Scientist: The target is a 2Fe-2S ferredoxin from Sphingomonadales: MSEKKLGKAEKAFAKIGGGAMSRHIFLCAISDKQKCCKRAEGEAAWKFLKRRMKELGLTSPAKAPDGMVVQRTKADCLQVCEAGPIAVVWPDGVWYHSCDPDALERIIQQHLIGGEPVEDLRLRPPREA

The starting minibinder is: GFSSREEEYRFLRRKAREYARRRGDSVEAAVLGNIVMIAVLKSGRRLLLAANAEKQVVIAELQ

The predicted pose of the binder on its target:
């Protein structure tokens, strides 16, 4: 058991708002095999997402409205191999396709801030019984 | 969905353990927040994990 590693993890978790997140967006931004999108597309999307959410004061516990952050993390693989970049918003469980910077701006404003999924970007199969 | 926070913790910790095992690693500590878990592996790697109501899981390795 390593008390130092747990303590470091707890500090890192607190810095990203680990106990007080309203939403978390995971973005598949980089693929060595270019499964979901080209590397340049993934990099552009990730750089935009990081910068834009920081500019809006969403990711810092000190700046976030009511102390509830909206956080983002780069994911290596979300196991959807087409129509990338792919994003998933938690806890809502909403998946998005074609997440270039313009799409991400819409997702940030309408869904992450406004609470309303961006339905035309939403990735889900038709169904369901 | 999960019937309790404890059930969610056990589920996500198991997923972290499986992830770590495939990489020759192991979970040293995990803390469940309100929508994500952070897990620290013996190697020093750190993971964020989340599950939705359908128990689909997202795992991202932090830098």
């Amino acid at each position: 058991m390593s008390e130092k590693k747990l303590g470091k993890a707890e500090k890192a978790f607190a810095k990203i708002g680990g106990g007080a997140m309203s939403r978390h967006i995971f973005l598949c931004a980089i693929s060595d095999k270019q499964k979901c999108c080209k590397r340049a597309e993934g990099e552009a999307a990730w750089k935009f997402l990081k910068r834009r959410m920081k500019e809006l004061g969403l990711t810092s516990p000190a700046k976030a409205p009511d102390g509830m952050v909206v956080q983002r993390t780069k994911a290596d693989c979300l196991q959807v191999c087409e129509a990338g970049p792919i994003a998933v918003v938690w806890p809502d469980g909403v998946w998005y396709h074609s997440c270039d910077p313009d799409a991400l701006e819409r997702i940030i404003q309408q869904h992450l801030i406004g609470g309303e999924p961006v339905e035309d970007l939403r990735l889900r199969p038709p169904r369901e019984a | 969905g999960f019937s309790s926070r404890e059930e969610e913790y056990r589920f996500l910790r198991r997923k972290a353990r499986e992830y770590a095992r495939r990489r020759g690693d192991s979970v040293e500590a995990a803390v469940l927040g309100n929508i994500v878990m952070i897990a620290v592996l013996k190697s020093g790697r750190r993971l964020l994990l989340a599950a939705n109501a359908e128990k689909q899981v997202v795992i991202a390795e932090l830098q």

Colleague: All structures and effects on binding here are computed, not measured.

Scientist: What does the binder edit A60G do?

Colleague: It is predicted to boost binding greatly and becomes the best design so far. Ala60, on the binder's fourth strand, rested against target Phe26 and Ala75, whereas glycine only grazes target Thr73 through Asp76. Binder Tyr19 and Arg23 now reach target Asp76, the arginine through a salt bridge, although some contacts near the target's N-terminus go. Removing the methyl group may let the strand settle closer.

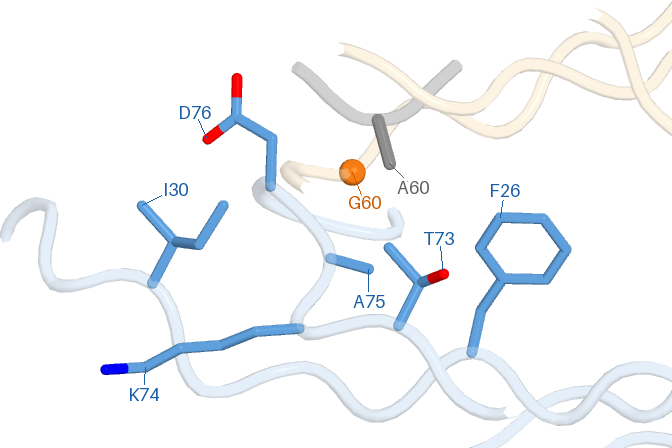
A60G near target Phe26 and Thr73 through Asp76, with the old side chain gray, the new orange and target residues blue. In every panel, a dashed line is a polar contact in that particular model; the text follows the consensus of the predictions, so the two can differ.

Scientist: With Gly60 kept, what about I38M, V40I and G60K?

Colleague: They rank far worse, with no reliable placement of the binder. Ile38 and Val40, on its second strand, had met target Phe13 and Ala9. Lysine may crowd the space at position 60, but the edits cannot be separated.

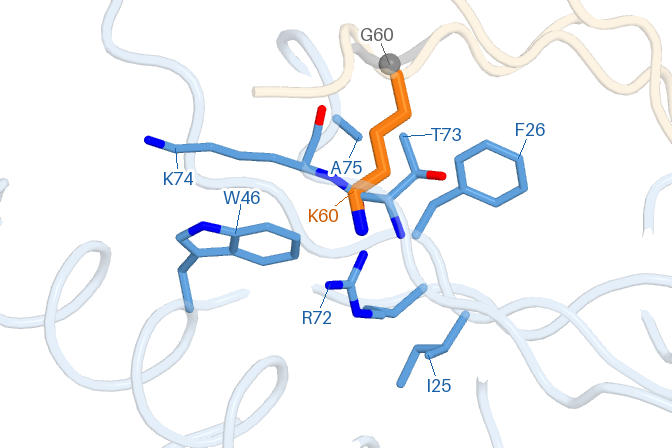
G60K overlaid on the earlier design's pose, near target Phe26, Thr73, Lys74 and Ala75.

Scientist: And A50L, on the third strand?

Colleague: The modelled interface deteriorates sharply. Leucine touches target Phe26 and Trp90, as alanine did, but Trp90 loses its hydrogen bond with the backbone of binder Ala51 and its contact with binder Val58. The extra bulk probably pushes the neighbors out of position.

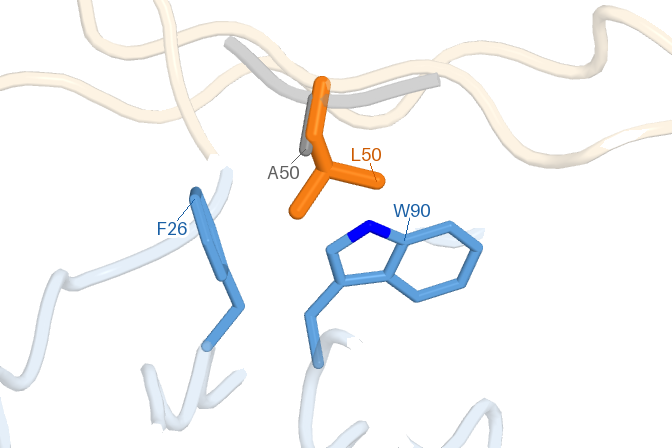
A50L beside target Phe26 and Trp90.

Scientist: What happens with E28D, M37L, G60K and E61A?

Colleague: The calculation strongly disfavors them and finds no dependable pose. Binder Glu28 had a salt bridge to target Lys5, Met37 brushed target Phe13, and Glu61 shared a backbone hydrogen bond with target Lys74. The recurring Lys60 is a suspect, though unproven.

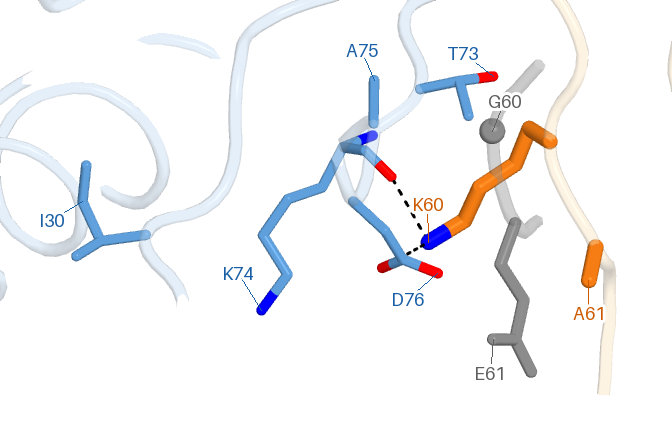
G60K and E61A near target Thr73 through Asp76.

Scientist: How does I38V fare alone?

Colleague: It scores far below the best design so far. Valine still reaches target Phe13, but binder Val36 loses that ring, and binder Tyr19 and Asn34 lose packing against target Asp76 and Gly19, respectively. The shorter side chain seems to underfill this hydrophobic patch, loosening contacts elsewhere.

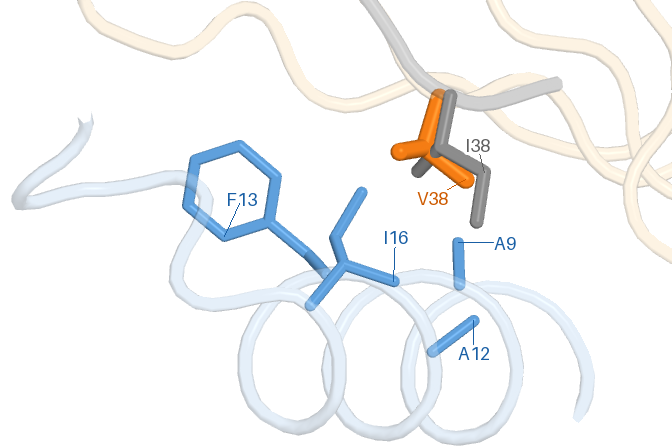
I38V facing target Ala9, Ala12, Phe13 and Ile16.

Scientist: What about V36G, G60A and E61L?

Colleague: They are predicted to diminish binding greatly, and the binder's position becomes uncertain. Val36, in a binder loop, had nestled among target Phe13, Met21, His24 and Phe26, which glycine has no side chain to do. Ala60 also reverses the earlier gain, so either could be responsible, and Leu61's share is unknown.

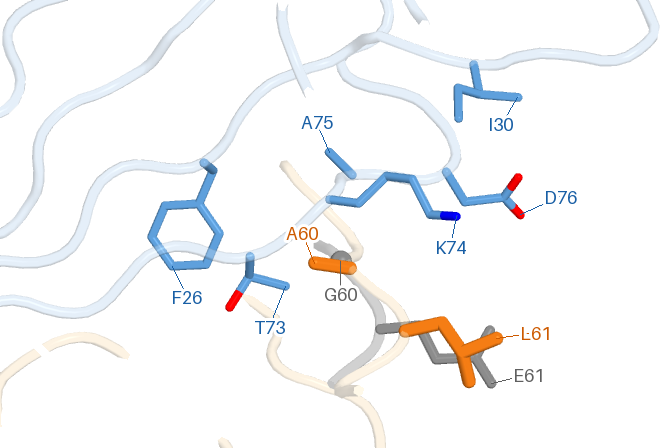
G60A and E61L near target Phe26 and Thr73 through Asp76.

Scientist: Suppose the step is N34Q, V40M, A51Y and Q56E.

Colleague: It ranks far worse, without a trustworthy pose. Binder Asn34 had hydrogen bonds to the target backbone at Gly18 and Met21, and Val40 met target Ala9. Binder Ala51 bonded to target Trp90 through its backbone, while Gln56 skimmed that ring. Larger side chains might not fit, but no single cause emerges.

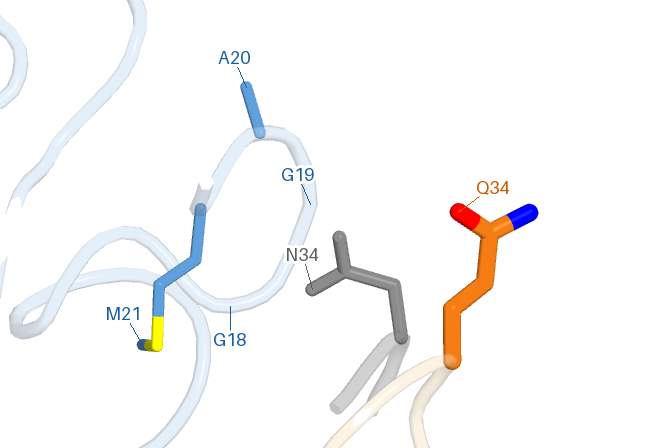
N34Q beside target Gly18 through Met21.

Scientist: And R23K, E28Y, N34H and I35L?

Colleague: These score far lower too, and no convincing complex forms. Tyrosine cannot reproduce binder Glu28's salt bridge to target Lys5, and lysine may alter binder Arg23's pairing with target Asp76. The other edits reshape the loop where binder Asn34 and Ile35 met target Met21. Any of these could contribute.

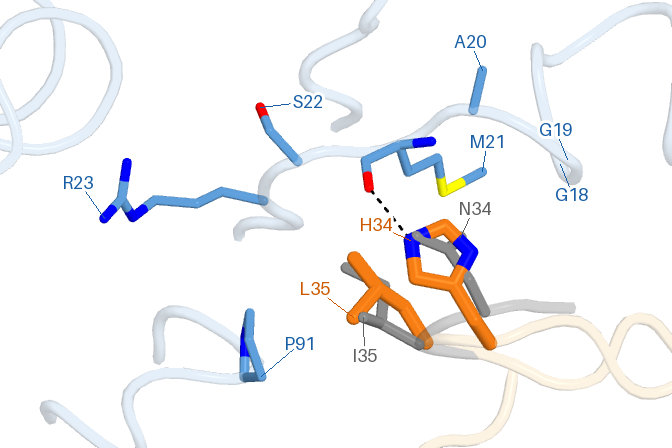
I35L and N34H near target Gly18 through Arg23 and Pro91.

Scientist: What comes of M37T, R46L and A51L?

Colleague: The modelled interface deteriorates greatly, though the binder still docks. Its residue 37 still brushes target Phe13, and residue 51 keeps its backbone bond to target Trp90. Leu46 meets target Ala9, where arginine had grazed Ala12. Binder Glu28 loses its salt bridge to target Lys5, but other contacts appear nearby, so the size of the drop is hard to explain.

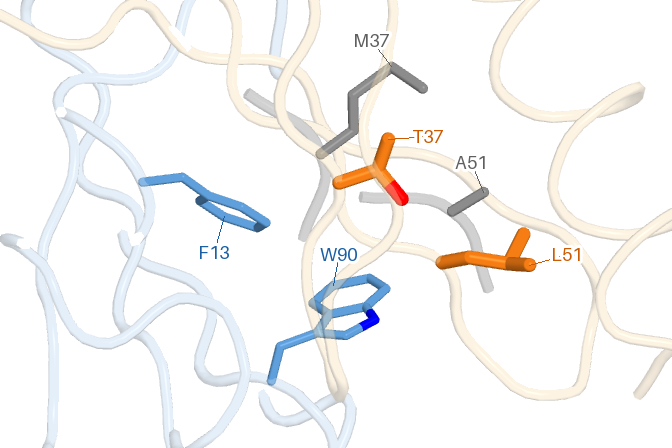
A51L and M37T with target Trp90 and Phe13.

Scientist: How about E28D, I38F and E61M?

Colleague: The calculation favors them, making this the best design so far. Binder Ile38 had leaned on target Phe13, whereas phenylalanine spreads across Ala9, Ala12, Phe13 and Ile16 of the target helix. Binder Asp28 preserves the salt bridge to target Lys5, and Met61 the backbone bond to target Lys74. Fuller hydrophobic coverage is the likeliest reason, consistent with valine's drop, although Phe38 is not isolated.

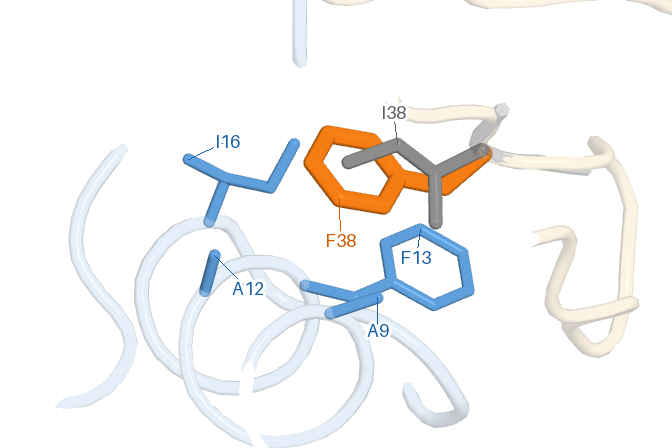
I38F against target Ala9, Ala12, Phe13 and Ile16.

Scientist: Building on that, what do Y19H, N34E, V40L and V58L do?

Colleague: They are predicted to boost binding, and all carry forward. Binder Leu40 extends from target Ala9 to Lys8, while Leu58 keeps target Phe26 and Trp90 and trades Leu78 for Val88. Binder His19 retains a hydrogen bond to target Asp76, but Glu34 gives up asparagine's loop contacts. Binder Ile35 gains a backbone bond to target Trp90, and Leu62 reaches target Gln71 and Thr73. The leucines may fit more snugly, but the credit belongs to the group.

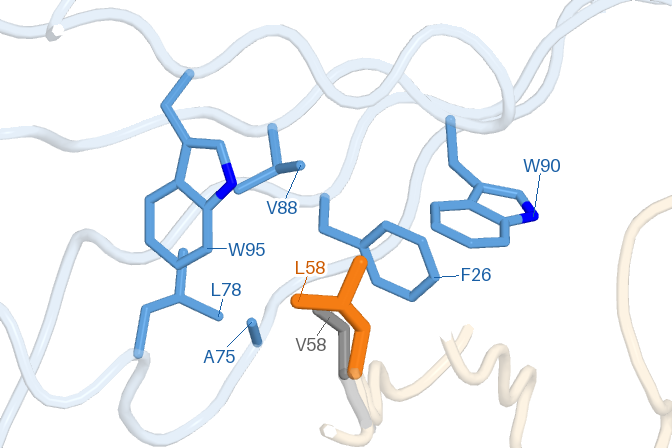
V58L near target Phe26, Leu78, Val88 and Trp90.

Scientist: From there, what about V36L, L40F and L62R?

Colleague: They rank far worse, leaving the pose unresolved. Binder Val36 had contacted target Phe13 and His24, Leu40 target Lys8 and Ala9, and Leu62 target Ile16, Gln71 and Thr73. Every replacement is larger, and arginine brings charge to a spot beside hydrophobic Ile16, so crowding or chemical mismatch is plausible.

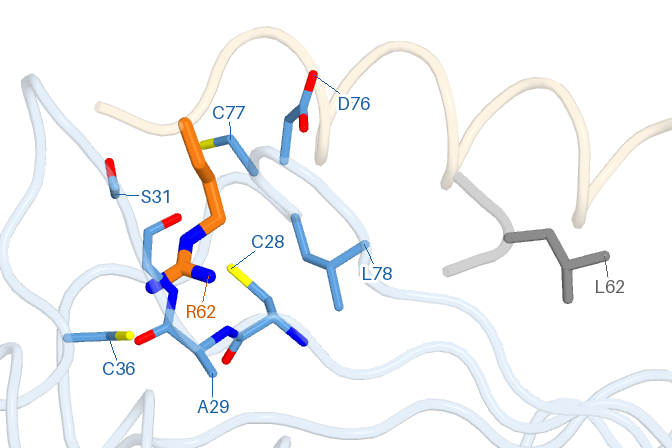
L62R overlaid on the earlier design's pose, with target Cys28 through Ser31 and Asp76 through Leu78.

Scientist: And D28Q, R46G and A50I?

Colleague: They are strongly disfavored, with no credible docking. Glutamine removes the charge that paired binder Asp28 with target Lys5. Glycine replaces an arginine that only grazed target Ile16, but could weaken the binder's third strand. Isoleucine adds bulk beside target Trp90, echoing A50L, though the cause stays uncertain.

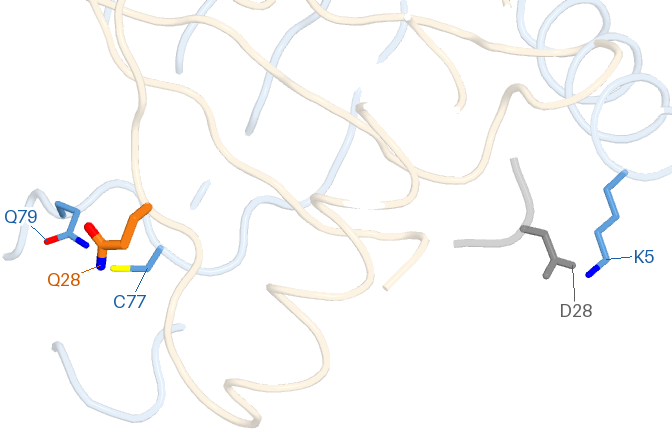
D28Q overlaid on the earlier design's pose, with target Lys5, Cys77 and Gln79.

Scientist: What does M61L do alone?

Colleague: It ranks about level, so Met61 stays. The backbone hydrogen bond to target Lys74 persists, although binder Gln63 stops leaning on that lysine. A bond between backbones would explain why these side chains are interchangeable.

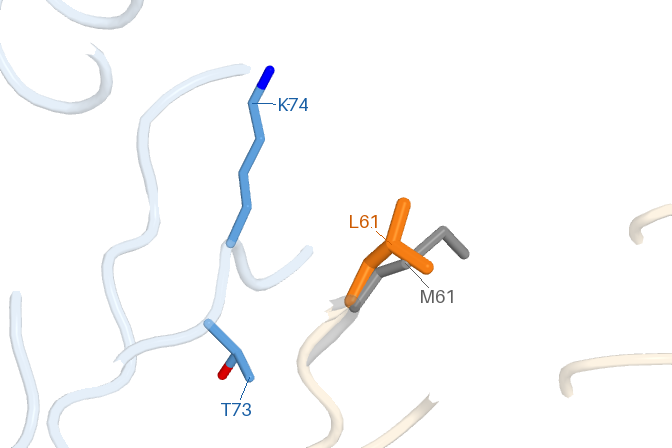
M61L beside target Thr73 and Lys74.

Scientist: What about R23Q, V31I, L58I and L62F?

Colleague: Predicted binding is essentially unchanged, and they are not kept. Binder Ile31 matches valine's contacts with target Ala9, Glu10 and Phe13. Binder Ile58 adds target Leu78, and Phe62 trades target Thr73 for Arg72. Binder Gln23 loses the salt bridge to target Asp76, while more packing appears around target Phe26. Gains and losses may cancel.

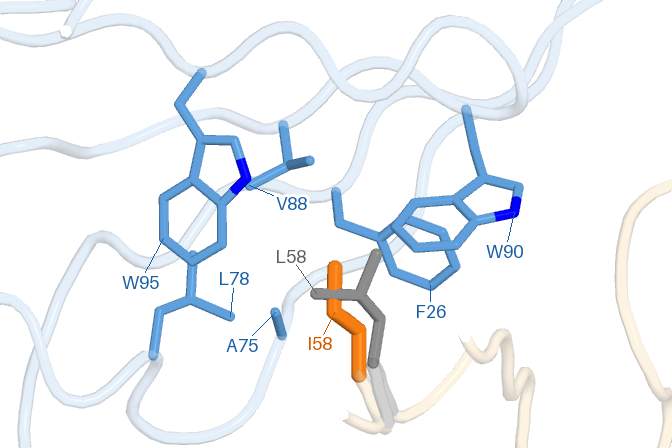
L58I near target Phe26, Leu78, Val88 and Trp90.

Scientist: And R13S, I35Y, L40V and G60A?

Colleague: They score far below the best design so far, with no settled pose. Binder Arg13 had no lasting target contact, but Ile35 lay against target Met21, Arg23 and Pro91, where tyrosine may be too large. Val40 shortens the side chain that reached target Lys8, and Ala60 restores the methyl group disfavored earlier. Their separate effects are unknown.

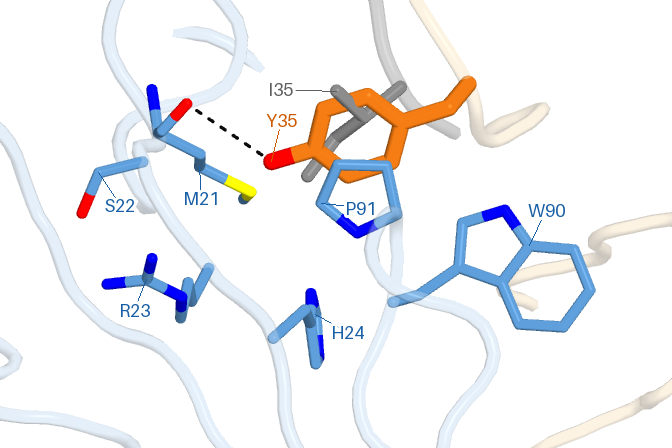
I35Y near target Met21, Arg23, Trp90 and Pro91.

Scientist: Which design is best overall?

Colleague: The one carrying A60G, E28D, I38F, E61M, Y19H, N34E, V40L and V58L. It ranks far above the start, with a confidently modelled interface: GFSSREEEYRFLRRKAREHARRRGDSVDAAVLGEIVMFALLKSGRRLLLAANAEKQVLIGMLQ

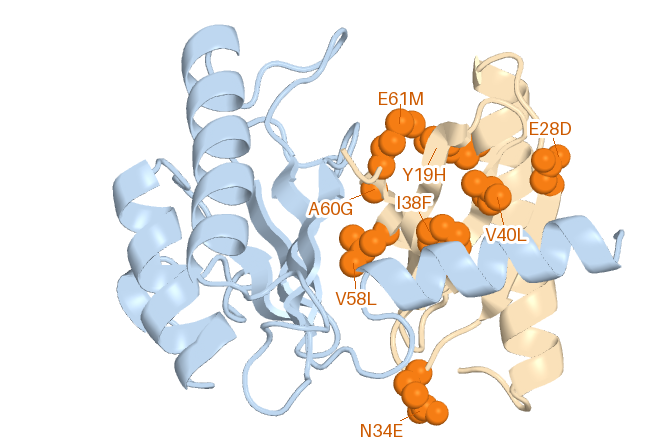
The whole final complex, with the target pale blue, the binder pale orange and side chains that differ from the start as orange spheres.

Scientist: So what does this target want from a binder?

Colleague: The predictions favor hydrophobic side chains sized to each site. Binder Val31, Val36, Phe38 and Leu40 cover the target helix around Ala9 and Phe13, with Leu48 and Leu62 meeting its Ile16. Binder Ile35 lies against target Met21 and Pro91, and a small Ala50 and a medium aliphatic residue at 58 suit target Trp90. Glycine is favored at binder position 60, beside a backbone bond from 61 to target Lys74 that tolerates different side chains.

At the edges, the best designs pair an acidic binder residue 28 with target Lys5, and binder His19 and Arg23 with target Asp76, although that arginine can be lost alongside other edits at no net cost. The clearest things to avoid, each shown by a single edit, are a side chain at 60 even as small as alanine's, leucine's bulk at 50, and shrinking 38 to valine.